# A helical minibinder against a Chloroflexota peptidyl-prolyl isomerase

A phenylalanine on a helix of the target, a peptidyl-prolyl cis-trans isomerase from Chloroflexota, presents its ring to the binder. The site around it includes leucines, a serine, a loop bearing a pair of aspartates, and both ends of the target chain. The starting design, an 84-residue minibinder, meets this surface with helices 1 and 4.

Target sequence: MIIDTSKNYTATIEMENDNLVLELFAKDAPVTVNNFVFLALSGFYDDSTFHRVIMGHLAQAGDPTGTGMGGPGYILPNEITEHKHVTGALSMAPWLKPNAIGSQFFICYVDLPEYDGLYSVFGELKRGWDTFIKLTPRDPTQNPLYSGDRIIRVIITEE

Starting design: SEREQQRRLFRKALSEFIAYEEKVAQEEGDKEGLEILRKIAEATKKGDLDEMEKYLKEIVKVRSNHPIVTMYKNFLKAVRRLKQ

Predicted structure:
Amino acid sequence: MIIDTSKNYTATIEMENDNLVLELFAKDAPVTVNNFVFLALSGFYDDSTFHRVIMGHLAQAGDPTGTGMGGPGYILPNEITEHKHVTGALSMAPWLKPNAIGSQFFICYVDLPEYDGLYSVFGELKRGWDTFIKLTPRDPTQNPLYSGDRIIRVIITEE
Amino acid sequence: SEREQQRRLFRKALSEFIAYEEKVAQEEGDKEGLEILRKIAEATKKGDLDEMEKYLKEIVKVRSNHPIVTMYKNFLKAVRRLKQ
Repeated sequence: MIIDTSKNYTATIEMENDNLVLELFAKDAPVTVNNFVFLALSGFYDDSTFHRVIMGHLAQAGDPTGTGMGGPGYILPNEITEHKHVTGALSMAPWLKPNAIGSQFFICYVDLPEYDGLYSVFGELKRGWDTFIKLTPRDPTQNPLYSGDRIIRVIITEE
Repeated sequence: SEREQQRRLFRKALSEFIAYEEKVAQEEGDKEGLEILRKIAEATKKGDLDEMEKYLKEIVKVRSNHPIVTMYKNFLKAVRRLKQ
């Protein structure tokens, strides 16, 4: 395990114009946070995109292929916590089968209480709301001719 | 410093990944891959970014058909960024 759950972890999603800064709930979702931190440090998220952005719902990223089908080549079990899908919540998208996660994550534009108990909330957006609300809407099921907004990299800070 | 923390966290992630990959290579009987993985592990313990880059380039070639080759390529790109 890379993380030390006695410490505080922040993820900075570096975008071309400005950054998204998220608190990670390492004490409450240690397996999920550790996986996200590993993928970030390994460069897995570098030059990926917000490939699915549904205004008034959520923005999803973490698939290097940009198709919505990609992942890291392994799965982990879902890690359900007491954290709710509130506005700004950072949660893992399911991958390959129910109750399994890979690399894809989403950030909530609004409260999504119907997702509570179903997906692993592991962090929360703290700064970068102006950038977040301006993300380019994109629905992969419509075969868009444009890429989602680029994630340059994800920087992990430990305190 | 923040730069020192980023390098420490990266080395920890790479060390854990390489240790897992050494076990896989040993079970597969991949002697060439295992030798290079051990060189990456040693370079990582020393914090030698140039040697880490060198042997990550080699492992990408030697294990190019391995299902996890994308992770090797990602680590290679990440070490290059840390050298800047």

Every structure and binding outcome here is a computational prediction, not a measurement. Each variant is made from the current lead, meaning the best design so far, and compared with it.

## N74A

The first substitution shortens Asn74, on binder helix 4, to alanine. The asparagine rests against the target's Gly43. The predicted change in binding for N74A is a large increase, and the variant becomes the current lead.

Ala74 meets target Phe44 instead. Binder Thr70 and Met71 also reach that ring, and Met71 gains target Leu39. A small, helix-favoring methyl group probably lets helix 4 settle onto this hydrophobic patch more closely than a polar amide allows.

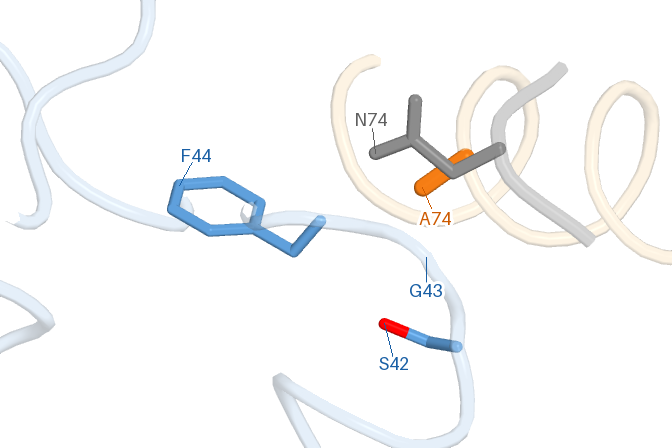
N74A beside target Ser42, Gly43 and Phe44, with the old side chain in gray, the new one in orange and target residues in blue. Dashes in these pictures mark polar contacts in a single prediction; only those that persist from model to model count as bonds in the text.

## Y20Q and A78R

Tyr20, on binder helix 1, becomes glutamine, and Ala78, on helix 4, becomes arginine. The tyrosine has no lasting contact with the target, while the alanine only grazes target Leu41 and Ser42. With this pair, affinity is expected to increase, and both substitutions are carried forward.

Arg78 donates a hydrogen bond to the backbone of target Leu41 and forms a salt bridge with Asp46. Gln20 stays out of the interface. The arginine's reach and positive charge are the likelier explanation, although neither substitution is tested alone.

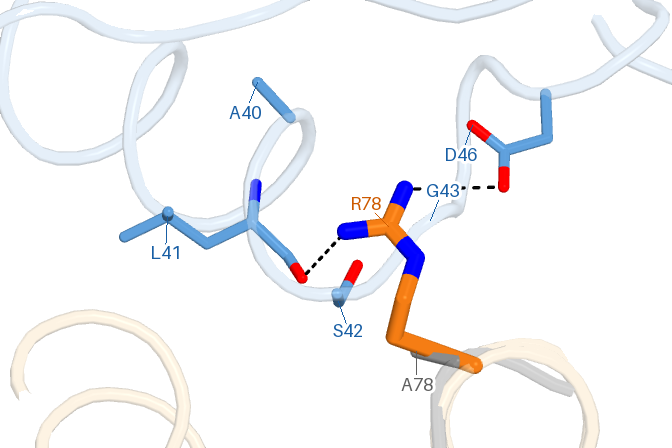
A78R with target Ala40, Leu41, Ser42, Gly43 and Asp46.

## I68F

Ile68, on binder helix 4, lies against target Tyr74 and is replaced by phenylalanine. I68F is predicted to make a far poorer binder than the current lead, so the isoleucine stays.

Phe68 touches target Gly73 as well as Tyr74, but binder Met71 loses target Pro72. The larger, rigid ring may hold this target loop away from the methionine, costing more than the added contact returns.

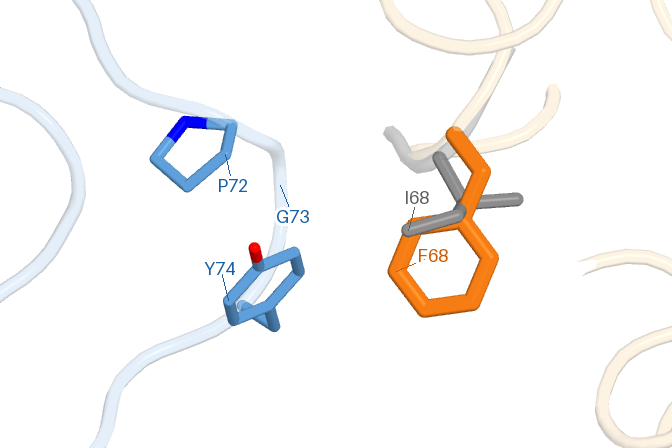
I68F with target Pro72, Gly73 and Tyr74.

## M71Y

Tyrosine replaces Met71, which extends from binder helix 4 among target Phe38, Leu39, Phe44, Pro72 and Tyr74. The computed effect on binding is a decrease, and the current lead is unchanged.

Tyr71 keeps Phe38, Phe44 and Pro72 and hydrogen-bonds to the Pro72 backbone, but gives up Leu39 and Tyr74. Binder Ile68 also loses target Tyr74, and binder Thr70 and Ala74 come off Phe44, with the alanine now against Gly43. Flexible methionine seems to fit this uneven surface, whereas a flat ring disturbs its neighbors.

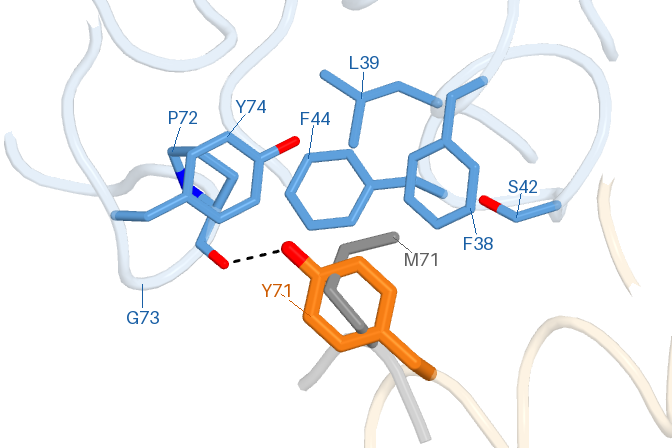
M71Y among target residues including Phe38, Leu39, Phe44, Pro72 and Tyr74.

## E16Q

Glu16, on binder helix 1, contacts target Met1 and Ile2 and hydrogen-bonds to the Met1 backbone. With glutamine in its place, predicted affinity stays about the same, and the substitution is not adopted.

Gln16 retains the hydrogen bond but loses the packing. A neutral amide can also bond to backbone, which suggests that the negative charge matters little here.

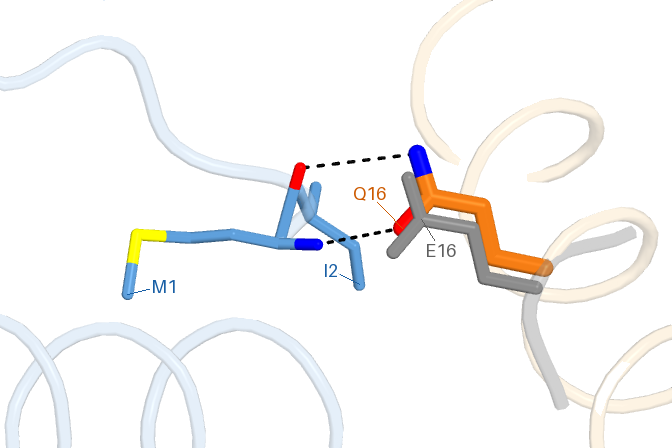
E16Q with target Met1 and Ile2.

## A74G

This substitution removes the methyl group that Ala74, on binder helix 4, places against target Phe44. A74G is modelled as a much poorer binder than the current lead, and alanine is retained.

Gly74 only skims target Ser42, Gly43 and Phe44. Binder Ile68 loses target Tyr74, though binder Lys77 gains a hydrogen bond to the Asp46 backbone. Glycine probably sacrifices both hydrophobic contact and helix stability. Taken with N74A, this suggests that the position needs a side chain, but a small one.

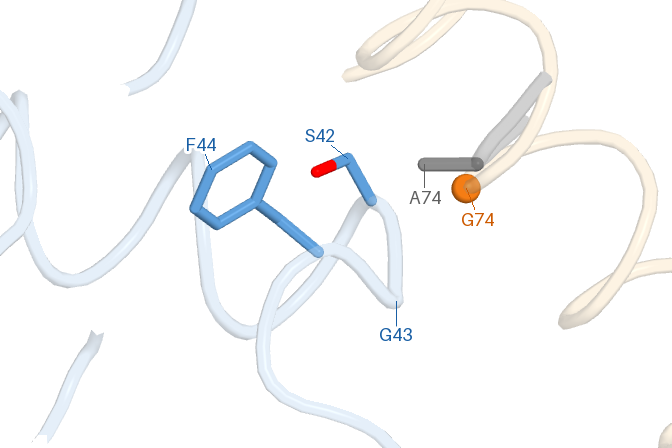
A74G with target Ser42, Gly43 and Phe44.

## F75L and K77V

On binder helix 4, Phe75 becomes leucine and Lys77 becomes valine. The phenylalanine sits against target Phe38 and Ser42, and the lysine forms a salt bridge with target Asp47. The predicted change in binding is a large decrease, and neither substitution is kept.

Leu75 retains Ser42 but no longer reaches Phe38, and Val77 makes no consistent contact. Losing the aromatic contact, the charge pair or both could explain the drop; this variant cannot separate them.

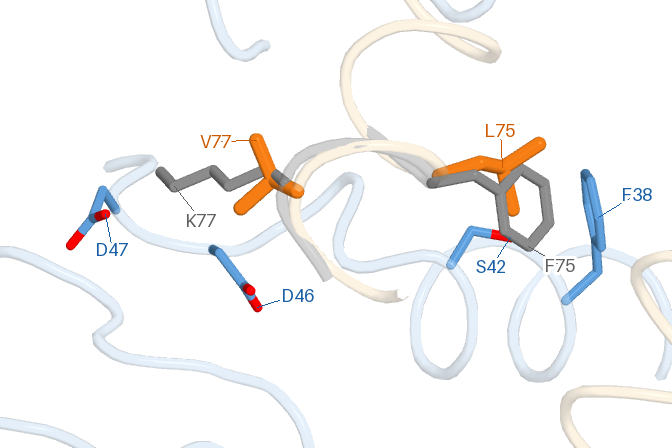
F75L and K77V with target Phe38, Ser42, Asp46 and Asp47.

## E2F

Glu2, at the start of binder helix 1, has no regular partner on the target. When it becomes phenylalanine, affinity is expected to rise, and this variant takes over as the current lead.

Phe2 lies against Ile155 on a target strand. The ring probably extends the interface by covering nonpolar surface that a charged glutamate suits poorly.

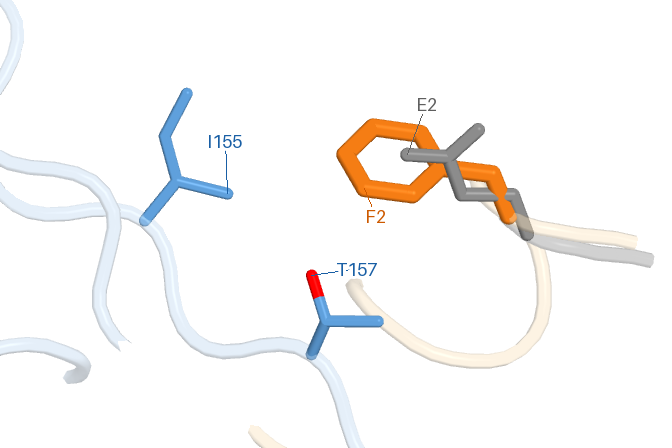
E2F with target Ile155 and Thr157.

## M71A

Met71, on binder helix 4, is cut back to alanine. In the current lead it touches target Phe38, Leu39, Phe44 and Pro72. M71A gives a far poorer predicted binder and is set aside.

Ala71 holds none of those contacts, and a new hydrogen bond from binder Arg78 to the backbone of target Ala40 does not compensate. The hydrophobic patch is presumably left unfilled. Since tyrosine also falls short, both the volume and the pliability of methionine appear to count.

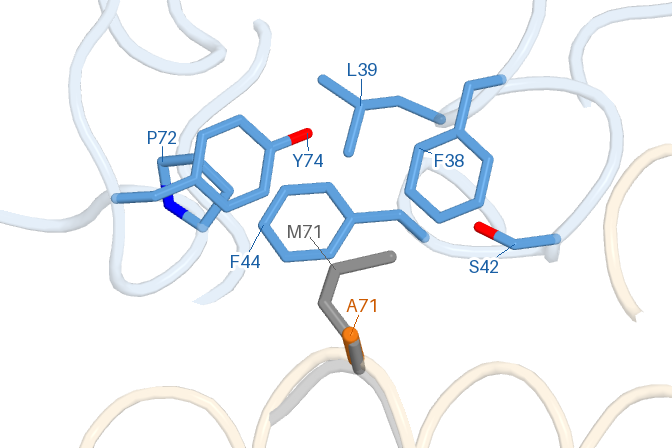
M71A among target residues including Phe38, Leu39, Phe44 and Pro72.

## L9V

Valine replaces Leu9, which meets target Leu41 from binder helix 1. The computed change in binding is a steep decrease, so leucine remains.

Val9 still touches Leu41, but binder Gln5 and Gln6 lose their hydrogen bonds to the backbones of target Glu158 and Ile156, and Gln5 loses its packing too. Binder Phe10 picks up target Ser42, while Lys77 and Arg78 bond to the backbones of target Asp46 and Ala40. Valine is shorter, beta-branched and less suited to helices, so it may shift the start of helix 1 away from the target's C-terminal strand.

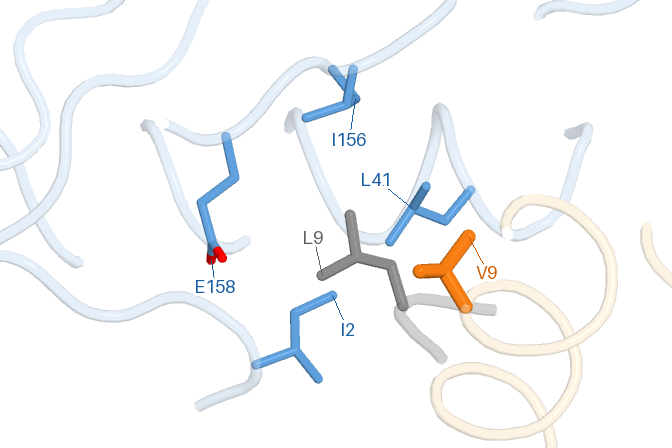
L9V with target Ile2, Leu41, Ile156 and Glu158.

## A13M and R78E

Ala13, on binder helix 1 against target Ile2 and Leu41, becomes methionine. Arg78, on helix 4 and bonded to target Asp46 and the Leu41 backbone, becomes glutamate. With both substitutions, affinity is expected to fall sharply, and the current lead stands.

Glu78 loses the arginine's bonds and puts a negative charge near Asp46. Met13 adds target Phe38 and Ser42, but binder Gln5, Glu16 and Ile68 lose their packing with target Glu158, Met1 and Tyr74, respectively. Charge repulsion is a plausible cause, though crowding by the methionine may contribute.

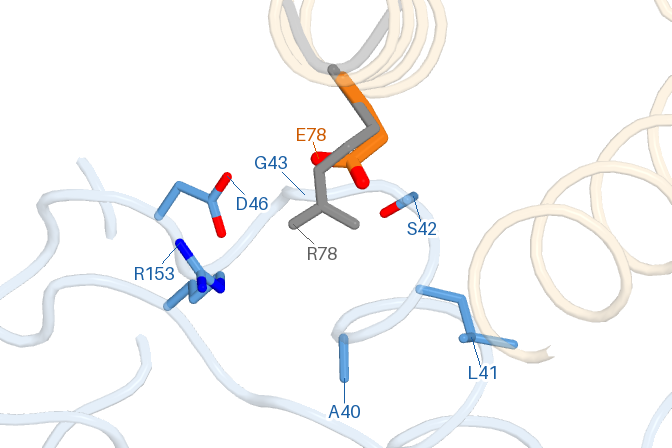
R78E with target residues including Leu41, Asp46 and Arg153.

## F75A

Alanine replaces Phe75, the ring on binder helix 4 that contacts target Phe38 and Ser42. F75A is predicted to bind far more weakly than the current lead and is dropped.

Ala75 merely brushes Ser42. On helix 1, Gln5 lets go of target Glu158 and Ala13 of target Ile2, and new contacts from binder Phe10, Ile68 and Arg78 do not offset the losses. This single substitution isolates the importance of Phe75, which probably covers Phe38 and helps position both helices.

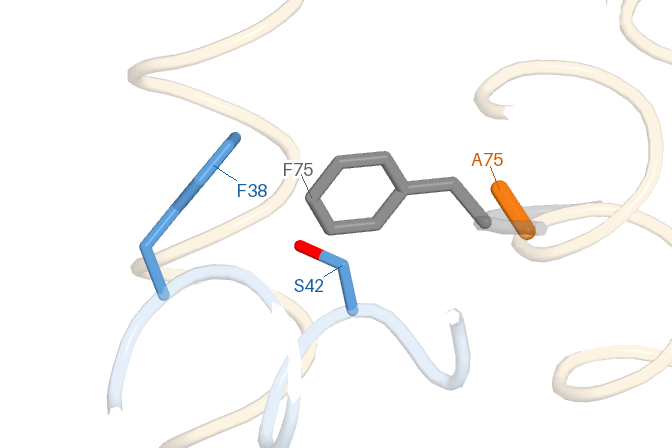
F75A with target Phe38 and Ser42.

## A13G

Ala13, whose methyl group meets target Ile2 and Leu41 from binder helix 1, becomes glycine. The modelled effect on binding is a decrease, and alanine stays.

Gly13 has only faint contact with target Ile2 and Phe38. Binder Lys12 loses its hydrogen bond to the Ile2 backbone, and Glu16 its packing with Met1. Binder Gln5 trades its bond to the Glu158 backbone for another to that residue, while Phe10 and Ile68 gain target Ser42 and Gly73. As at position 74, glycine likely leaves a gap and loosens the helix.

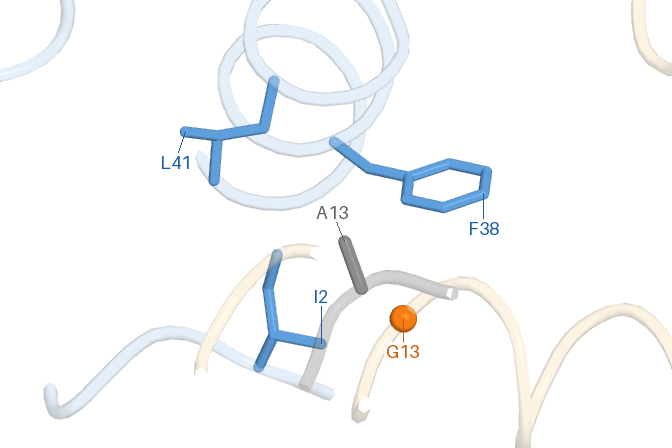
A13G with target Ile2, Phe38 and Leu41.

## T70Y

Thr70, on binder helix 4, rests against target Phe44. With tyrosine here, predicted affinity drops steeply, so threonine is kept.

Despite its size, Tyr70 hardly meets Phe44. Binder Met71 loses target Pro72, and binder Ala13 and Glu16 lose packing with target Ile2 and Met1, although Arg78 gains a bond to the target's Ala40 backbone. The ring may be too bulky for the threonine's place, shifting the binder on the site.

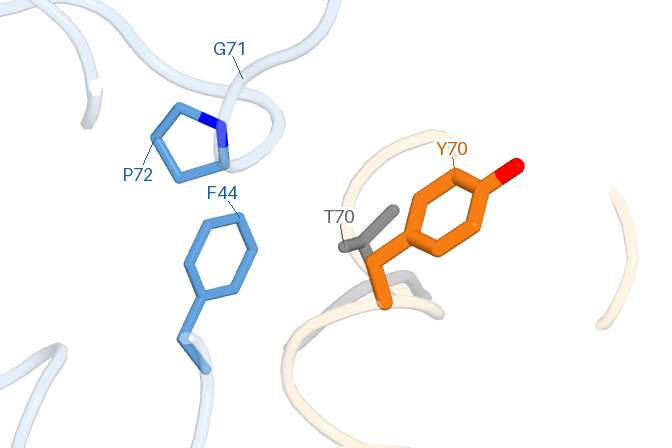
T70Y with target Phe44, Gly71 and Pro72.

## K12R and F75Y

Lys12, on binder helix 1, touches target Ile2 and bonds to its backbone; it becomes arginine. Phe75, on helix 4 against target Phe38 and Ser42, becomes tyrosine. The pair is expected to make a poorer binder than the current lead, and neither is carried forward.

Arg12 keeps the lysine's contacts and adds a salt bridge with target Glu158, while Tyr75 keeps Ser42 but loses Phe38. Binder Ala13 and Glu16 shed contacts at the target's N terminus, and Arg78 gains the bond to target Ala40. Poor accommodation of the hydroxyl would fit the other variants at position 75, which also lose Phe38, but the effect of K12R alone is unknown.

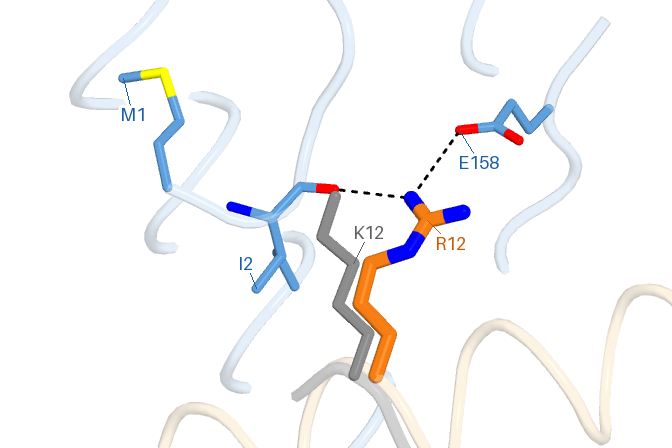
K12R with target Met1, Ile2 and Glu158.

## E16W

Tryptophan replaces Glu16, on binder helix 1, which in the current lead touches target Met1 and Ile2 and hydrogen-bonds to both backbones. The predicted change in binding is essentially none, and glutamate remains.

Trp16 gives up the hydrogen bonds but lies against Met1, Ile2 and Phe38. Binder Phe2 gains target Thr157, and Ala13 loses target Ile2. Added nonpolar contact may balance the lost bonds; together with E16Q, this points to a tolerant position.

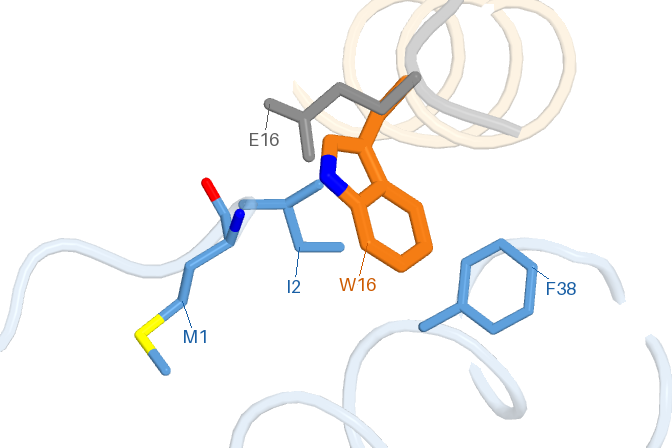
E16W with target Met1, Ile2 and Phe38.

## The final design: E2F, Y20Q, N74A and A78R

The best design overall is the E2F variant, which also carries Y20Q, N74A and A78R. It is predicted to bind far better than the starting design, and its interface is modelled with confidence.

Final sequence: SFREQQRRLFRKALSEFIAQEEKVAQEEGDKEGLEILRKIAEATKKGDLDEMEKYLKEIVKVRSNHPIVTMYKAFLKRVRRLKQ

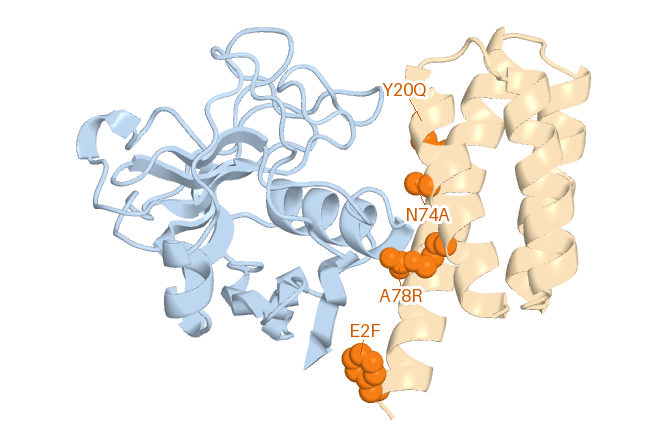
The whole final complex, with the target in pale blue, the binder in pale orange and side chains that differ from the start as orange spheres.

## What this target wants from a binder

The predictions favor a closely fitted hydrophobic center on binder helix 4. That means a flexible methionine at 71 among target Phe38, Leu39, Phe44 and Pro72, a phenylalanine at 75 against Phe38, and an alanine at 74 against Phe44. Compact Ile68 and Thr70 flank them. Positive side chains appear to suit the acidic loop, with binder Arg78 and Arg81 facing target Asp46 and Lys77 facing Asp47, although no variant isolates these charges.

On helix 1, the predictions favor leucine at 9 and alanine at 13 against target Leu41, and phenylalanine at 2 against target Ile155. Position 16 accepts glutamate, glutamine or tryptophan about equally.

They disfavor the aromatic rings tried at binder positions 68, 70 and 71, glycine at 13 or 74, shortening at 9, 71 or 75, and probably negative charge at 78. A new contact is most promising when it leaves the existing fit of both helices intact.